# Reshaping a nanobody against a DALR domain protein

The starting design is a 125-residue nanobody modelled against a helical face of the DALR anticodon-binding domain-containing protein from Ichthyocystis. The target sequence may represent just one domain of that protein.

Target: PTSRVLLVHIAEFPDVLKKCSEELSPHALTHYLKELAAVFHGFYNAERVLSDDSIMRSIRMRIVMTTQQVLRTGFKILGISAPKQM

Starting nanobody: QVQLQESGGGLVQAGGSLRLSCAASGGDFRLYNMGWFRQAPGKEREFVAASRRGGVGTYYADSVRGRFTISRDNAKNTVYLEMNSLKPEDTAVYYCAAVRRFAPNLDSLSEYDFWGQGTQVTVSS

Structure prediction before any mutation:
């Protein structure tokens, strides 16, 4: 459930970048990254209580890595270094 | 496409309470940001409250903060607006709204793609 919201949110990144470029406005990107971080926090906490299944662990790690990369890329675009402890 | 149906409106005395419901169908409710707006006769539709998808925030207009509470029941695909300490100036048609895509400003009418038909709330003095 939390993974679905997170994945949908991640998938919207290219469209948010396009909107920011077309409107010459970083406002949407800033809000996008704040929401992504909040949704990611909820996903990460929920996943820590799930059964340790190697397939699920691999999927979870891929989601974590993708989320972190989107955050890093987004903060670089805003001219802000990505947070070290995401 | 999601379809929205409001219910729970009616006539209530000032100081009273009322709970509005907005049932969603035709989509994955969990992926929608949900909002409540209202329109009094002769006035512009205005923001009341919003619930961001993923449980990451709720937002309220200053005029209702502390009196109204927005909430969700994902199992019933329903968003609620609990209205307490009602005043005559809360009299309006209340509309439920939804958007699936990322929406930075949930207090803006233009962010929402889907709307219900509204439910009348009348607060008598």
């Amino acid at each position: 459930p939390t993974s679905r919201v997170l994945l949908v949110h991640i998938a919207e990144f290219p469209d948010v970048l396009k909107k920011c470029s077309e409107e010459l406005s970083p406002h949407a990107l800033t809000h996008y990254l704040k929401e992504l971080a909040a949704v990611f926090h909820g996903f990460y906490n929920a996943e820590r209580v799930l059964s340790d299944d190697s397939i699920m662990r691999s999927i979870r790690m891929r989601i974590v890595m993708t989320t972190q990369q989107v955050l890093r890329t987004g903060f670089k675009i805003l001219g802000i270094s990505a947070p070290k402890q995401m | 496409q999601v379809q929205l149906q409001e219910s729970g409106g009616g006539l209530v005395q000032a100081g009273g309470s009322l709970r509005l419901s907005c049932a969603a169908s035709g989509g994955d409710f969990r992926l929608y940001n949900m909002g409540w707006f209202r329109q009094a006769p002769g006035k512009e539709r205005e923001f009341v409250a919003a619930s961001r998808r993923g449980g990451v925030g709720t937002y309220y207009a200053d005029s209702v903060r502390g009196r109204f509470t927005i909430s969700r029941d994902n199992a019933k695909n329903t968003v609620y607006l609990e209205m307490n300490s009602l005043k005559p100036e809360d009299t309006a048609v209340y509309y439920c709204a939804a958007v699936r895509r990322f929406a930075p400003n949930l207090d803006s009418l233009s962010e929402y793609d889907f709307w219900g038909q509204g439910t009348q709330v009348t607060v008598s003095s």

Numbering runs sequentially along each chain and follows no antibody scheme. All three binding loops meet the target. In CDR1, Asp28 forms a salt bridge with target Arg4, while Leu31 rests on target Arg4, Val5 and Val8. In CDR2, Arg52 and Arg53 both pair with target Glu35, Arg53 also reaches target Val5, His9 and Glu12, and Val56 lies against target Glu35, Ala38 and Val39. In CDR3, Phe102 sits among target His9, Val16, His31, Tyr32 and Glu35, with Pro104 against that same His31.

All structures and all gains or losses in binding here are computed, and none has been checked by experiment. Each variant is built on the template, meaning the best design up to that point.

## F29I and F102W

Problem: What happens with F29I in CDR1 and F102W in CDR3?

Solution: The variant comes out ahead in the prediction and becomes the template. Trp102 keeps the phenylalanine's contacts, adds packing against target Glu12 and Ala28, and hydrogen-bonds to target Glu35. Nearby, binder Arg100 and Pro104 gain contacts while Arg53 loses its salt bridges. Position 29 has no stable contact either way, so the larger ring and its NH are the likelier cause, though the swaps are not tested separately.

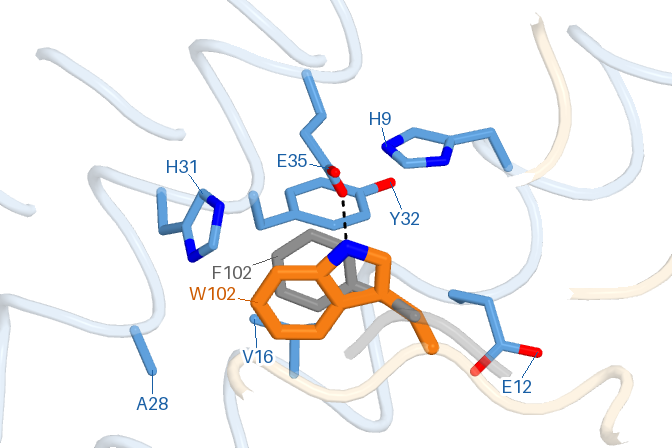
F102W beside target His9, Glu12, Tyr32 and Glu35, with the old side chain gray, the new one orange and target residues blue. Throughout, dashed lines are the polar contacts of just the one model drawn; the text counts only contacts that most of the models share.

## R52V and R100S

Problem: How do R52V in CDR2 and R100S in CDR3 fare?

Solution: They bring a large predicted loss, and the template stands. Arg52 has a salt bridge to target Glu35 and Arg100 leans on target Val8, whereas the variant cannot be placed reliably. Short, neutral side chains probably replace neither interaction.

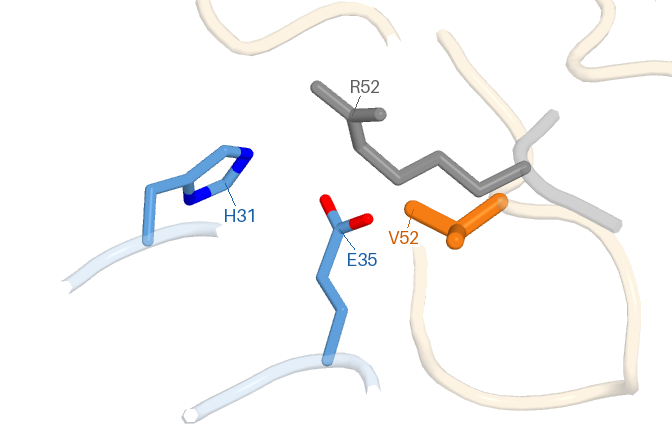
R52V near target His31 and Glu35.

## L31D

Problem: What does L31D do in CDR1?

Solution: This swap is predicted to be very harmful and is dropped. The template's Leu31 covers target Arg4 and Val5, and with aspartate no dependable complex emerges. A short carboxylate may suit this partly greasy patch poorly, especially with the binder's Asp28 nearby.

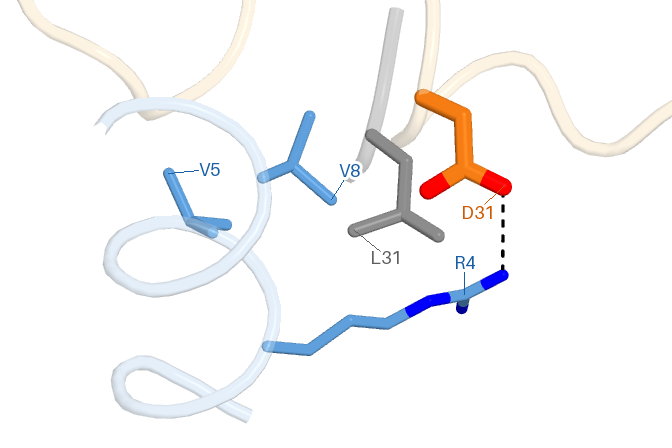
L31D with target Arg4, Val5 and Val8.

## R30L and S108P

Problem: Where do R30L in CDR1 and S108P in CDR3 lead?

Solution: The result is a predicted gain, and both swaps carry forward. Arg30 only grazes target Pro1 and Val5, but Leu30 settles against that valine, a natural hydrophobic match. Position 108 makes no lasting contact before or after, although proline could contribute by stiffening the loop.

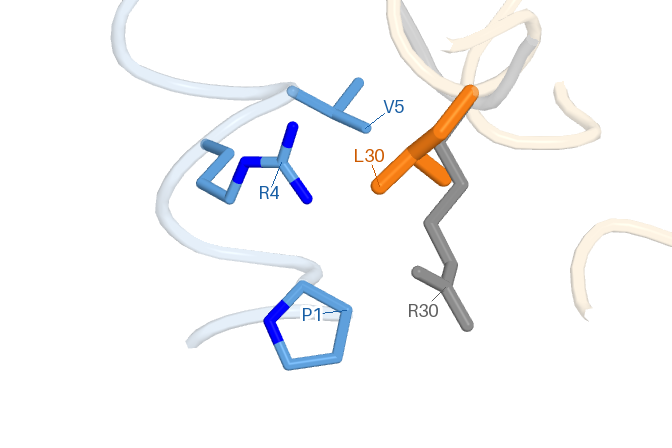
R30L beside target Pro1, Arg4 and Val5.

## Y59E and W102M

Problem: What follows from Y59E in CDR2 plus W102M in CDR3?

Solution: The variant falls far behind in the prediction and is discarded. Tyr59 merely brushes target His31, while Trp102 has broad packing and a hydrogen bond to target Glu35. The variant's placement is uncertain, but trading that ring for flexible methionine seems the greater cost.

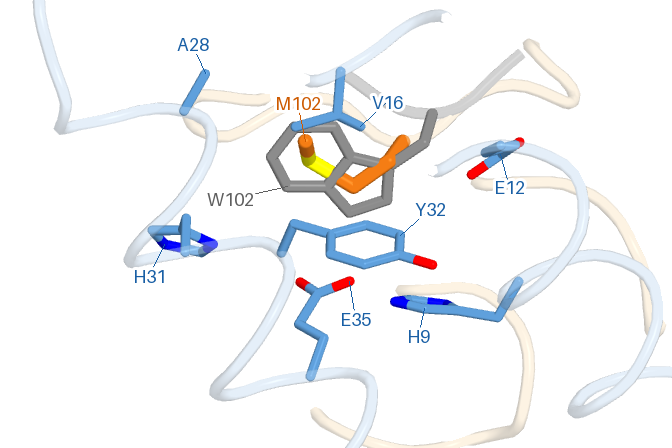
W102M among target His9, Val16, Tyr32 and Glu35.

## W102F and P104Y

Problem: How does CDR3 respond to W102F with P104Y?

Solution: A large predicted loss leaves the template unchanged. Phenylalanine lacks the NH that Trp102 offers target Glu35, and tyrosine adds bulk where Pro104 meets target Ala28 and His31. Either could matter, and there is no trustworthy structure to tell them apart.

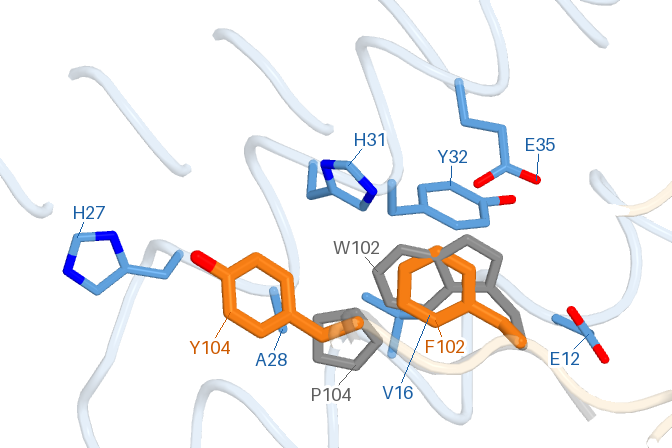
W102F and P104Y with target His27, Ala28, His31 and Glu35.

## D28A and L31E

Problem: What is the effect of D28A and L31E together in CDR1?

Solution: The pair is predicted to be harmless but offers no advantage, so it is not kept. Ala28 gives up the salt bridge to target Arg4, and Glu31 takes it over while lying against target Arg4 and Val8. Position 31 can therefore hold a negative charge. Glutamate's longer reach, or the removal of Asp28, may explain the contrast with L31D.

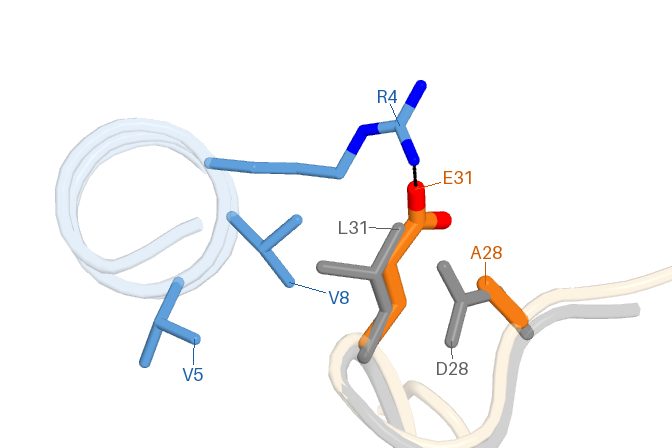
L31E and D28A near target Arg4, Val5 and Val8.

## P104D

Problem: What comes of P104D in CDR3?

Solution: The swap is predicted to be helpful and joins the template. Like proline, Asp104 rests against target Ala28, but it bonds to target His31 through its side chain where proline uses its backbone. A carboxylate is a good partner for histidine, which plausibly explains the gain.

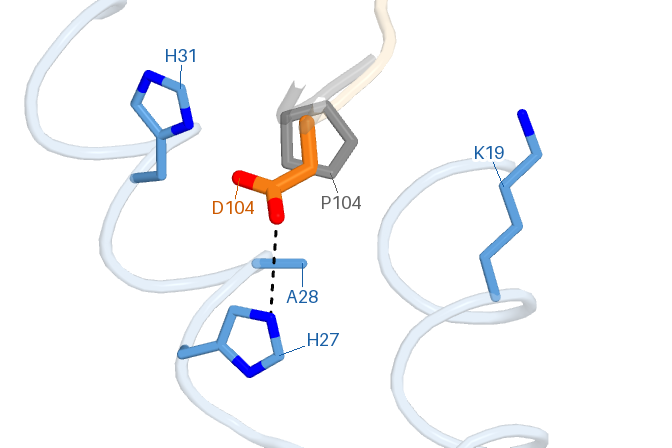
P104D beside target Lys19, His27, Ala28 and His31.

## R53Y and G54T

Problem: How does CDR2 take R53Y and G54T?

Solution: This variant comes out ahead in the prediction and is the new template. Tyr53 retains the arginine's packing on target Val5 and Val8, and adds packing and a hydrogen bond with target His9. Where Gly54 hardly reaches the target, Thr54 meets target His9, Glu35 and Val39 and hydrogen-bonds to the glutamate. Both combine nonpolar surface with a hydroxyl, which seems to suit this mixed patch, and neither can take sole credit.

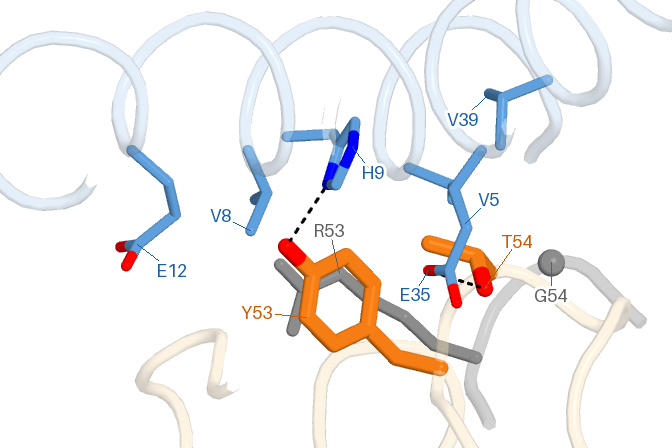
R53Y and G54T with target Val5, Val8, His9, Glu35 and Val39.

## Y53L and W102Y

Problem: What about Y53L in CDR2 alongside W102Y in CDR3?

Solution: The predicted loss is large, and neither swap is adopted. No convincing bound arrangement is found. Leucine cannot reproduce Tyr53's hydrogen bond to target His9, and tyrosine places its donor differently from Trp102, so both sites may suffer.

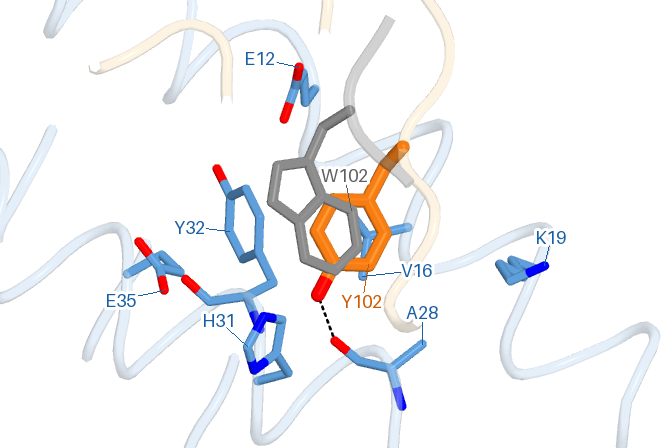
W102Y among target Glu12, Val16, His31, Tyr32 and Glu35.

## L30S and T54V

Problem: How do L30S in CDR1 and T54V in CDR2 compare with the template?

Solution: They come out behind in the prediction and are set aside. Ser30 only skims target Val5, where leucine covers target Pro1 and Val5. Val54 resembles threonine in shape but loses the hydrogen bond to target Glu35 and the contact with target His9. Binder Leu31 and Val56 also shed packing, so the cost may be shared.

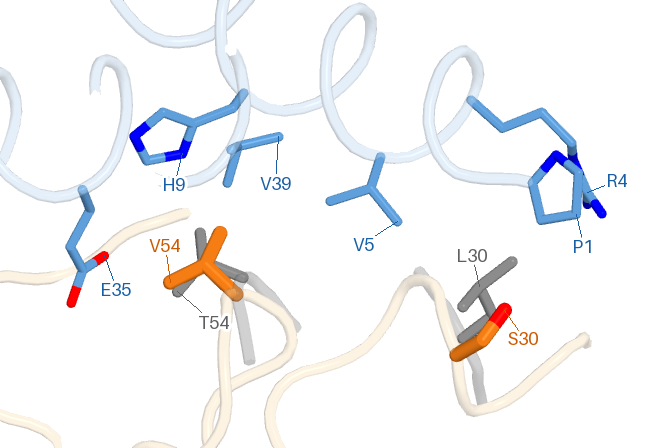
T54V and L30S with target Pro1, Val5, His9, Glu35 and Val39.

## L31W

Problem: What does L31W bring to CDR1?

Solution: It brings a large predicted loss, so leucine stays. Trp31 still touches target Arg4 and Val8 but leaves target Val5. Binder Asp28 loses its salt bridge, and Tyr53 also comes off that valine, suggesting that the big ring displaces its neighbours.

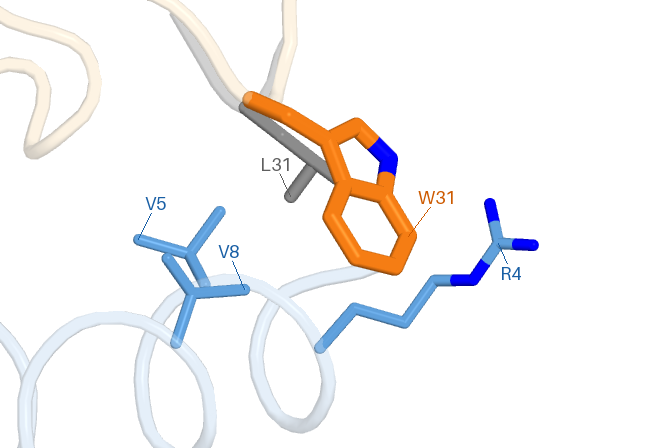
L31W next to target Arg4, Val5 and Val8.

## Y59L

Problem: What happens with Y59L in CDR2?

Solution: The prediction is about level, and the template keeps tyrosine. Tyr59 makes only glancing contact with target His31 and Glu35, and Leu59 makes none that persists. Although binder Val56 slips off target Ala38, position 59 appears peripheral.

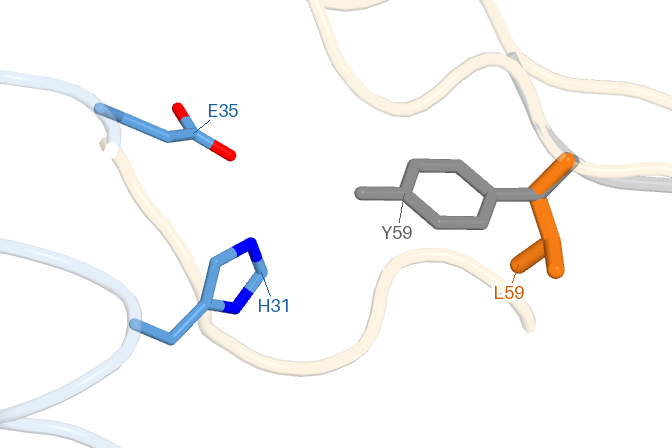
Y59L near target His31 and Glu35.

## L30F and V56L

Problem: Where do L30F in CDR1 and V56L in CDR2 leave the design?

Solution: Together they are predicted to be neutral and are not carried forward. Phe30 adds target Arg4 to the leucine's contacts, and Leu56 meets target Glu35 and Ala38 as valine does. Target Val8 exchanges binder Leu31 for Arg100. Both swapped positions seem to have room for a larger hydrophobic group.

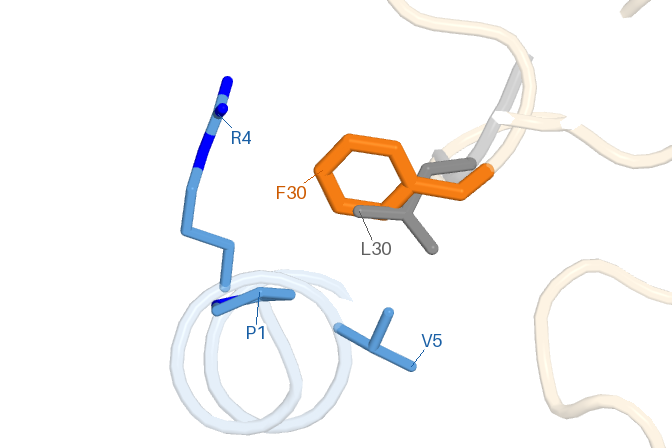
L30F beside target Pro1, Arg4 and Val5.

## W102F and D104Y

Problem: How does the CDR3 pair W102F and D104Y perform?

Solution: It lands far behind in the prediction and is rejected. Phe102 keeps the tryptophan's packing partners but lacks its hydrogen bond to target Glu35. Tyr104 spreads over target His27, Ala28 and His31 without aspartate's bond to the last. The extra packing, and a new bond from binder Arg52 to that histidine, apparently fail to compensate.

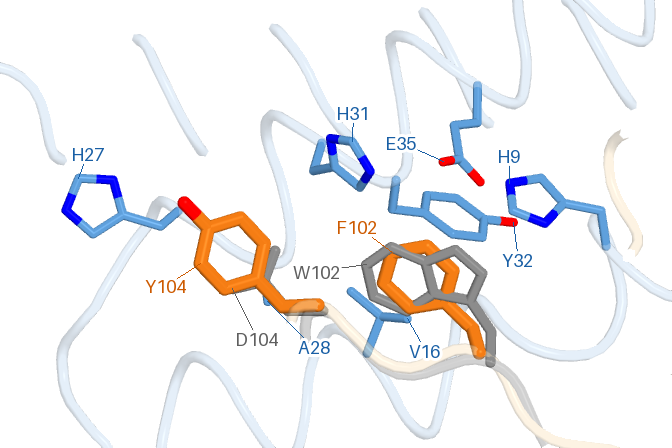
W102F and D104Y with target His27, Ala28, His31, Tyr32 and Glu35.

## W102Y

Problem: What does W102Y do on its own?

Solution: It is predicted to be strongly harmful, and tryptophan remains. Tyr102 hydrogen-bonds to the backbone of target Tyr32 instead of to target Glu35. It also stops packing against target His31, which loses its bond to binder Asp104. This single swap suggests that tryptophan's particular shape and donor position matter.

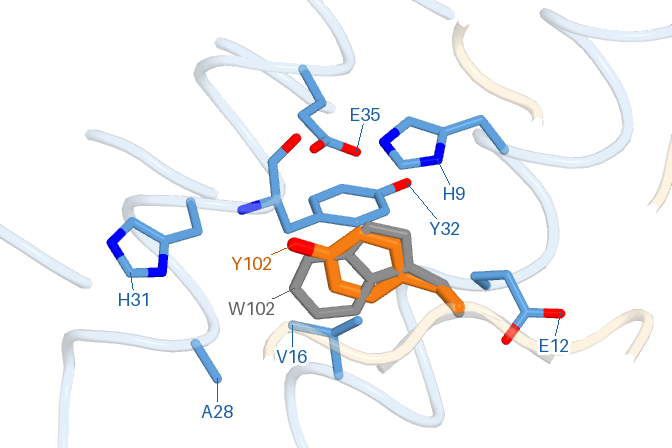
W102Y surrounded by target His9, His31, Tyr32 and Glu35.

## R52K and Y53Q

Problem: What results from R52K and Y53Q in CDR2?

Solution: The outcome is a large predicted loss, so the template holds. Lys52 preserves the salt bridge to target Glu35, but Gln53 scarcely reaches target Val5, Val8 and His9, and binder Thr54 loses its hold on the glutamate. The missing ring is the likelier cause, though lysine cannot be cleared.

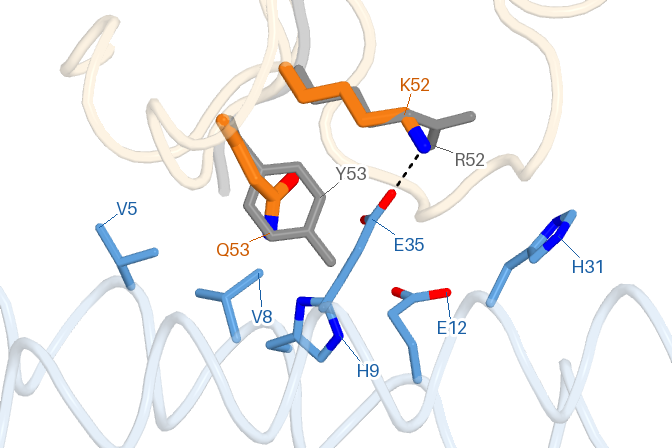
Y53Q and R52K with target Val5, Val8, His9 and Glu35.

## Y53W

Problem: How does Y53W fare in CDR2?

Solution: The variant trails far behind in the prediction and is not kept. Trp53 has the same target partners as tyrosine, hydrogen bond included, so its own contacts do not explain the result. Neighbouring Thr54 loses its packing on target His9 and its bond to target Glu35, which hints at crowding.

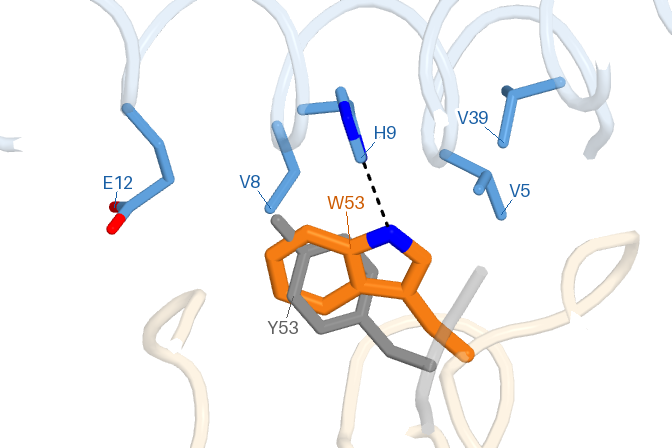
Y53W beside target Val5, Val8, His9, Glu12 and Val39.

## L30P and W102K

Problem: What do L30P in CDR1 and W102K in CDR3 do?

Solution: They are predicted to be very harmful, and the template is retained. The variant has no reliable placement. Proline may distort the loop where Leu30 meets target Pro1 and Val5, and lysine probably cannot replace Trp102's broad ring, despite the target glutamates nearby.

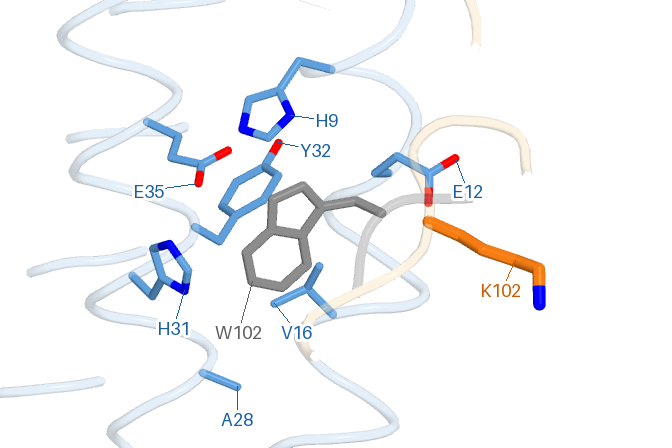
W102K with target Glu12, Val16, Tyr32 and Glu35, the variant overlaid on the template's pose.

## The resulting design

The best design overall is the variant that introduces R53Y and G54T, which also carries F29I, R30L, F102W, P104D and S108P. It comes out far ahead of the start in the prediction, and its interface is modelled with confidence.

Final nanobody: QVQLQESGGGLVQAGGSLRLSCAASGGDILLYNMGWFRQAPGKEREFVAASRYTGVGTYYADSVRGRFTISRDNAKNTVYLEMNSLKPEDTAVYYCAAVRRWADNLDPLSEYDFWGQGTQVTVSS

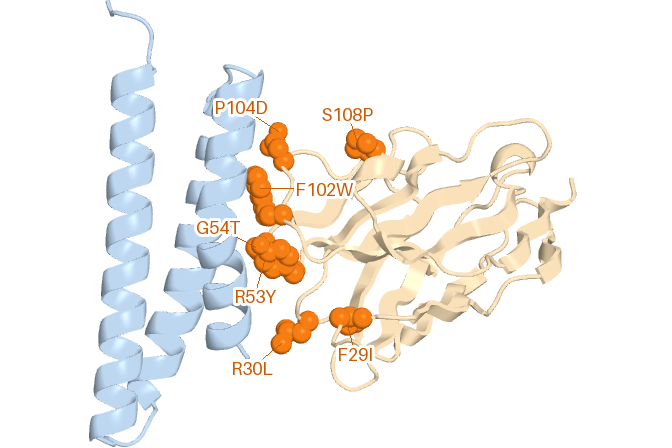
The whole final complex, with the target pale blue, the binder pale orange and side chains that differ from the start as orange spheres.

## What this target wants from a binder

In CDR3, the predictions favor tryptophan at 102, packed among target His9, Glu12, Val16, His31 and Tyr32 and bonded to target Glu35. Beside it they favor a small hydrogen-bond acceptor, Asp104, facing target His31.

In CDR2, they favor Tyr53 over target Val5, Val8 and His9, together with Thr54 and the positive Arg52, both engaging target Glu35. Hydrophobic side chains suit binder positions 30 and 56, with some freedom in size. In CDR1, Leu31 covers target Val5 and Val8 while Asp28 pairs with target Arg4, although Glu31 with Ala28 does about as well.

The predictions argue against replacing Trp102, even with another aromatic, and against aspartate at 31 or tryptophan at 31 or 53. Variants that remove the hydrogen bonds at 53, 54 or 104 also fall behind, though the direct replacements each come with a second swap. Across this face, the predictions reward a fitted side chain with a well-placed polar group more than added bulk alone.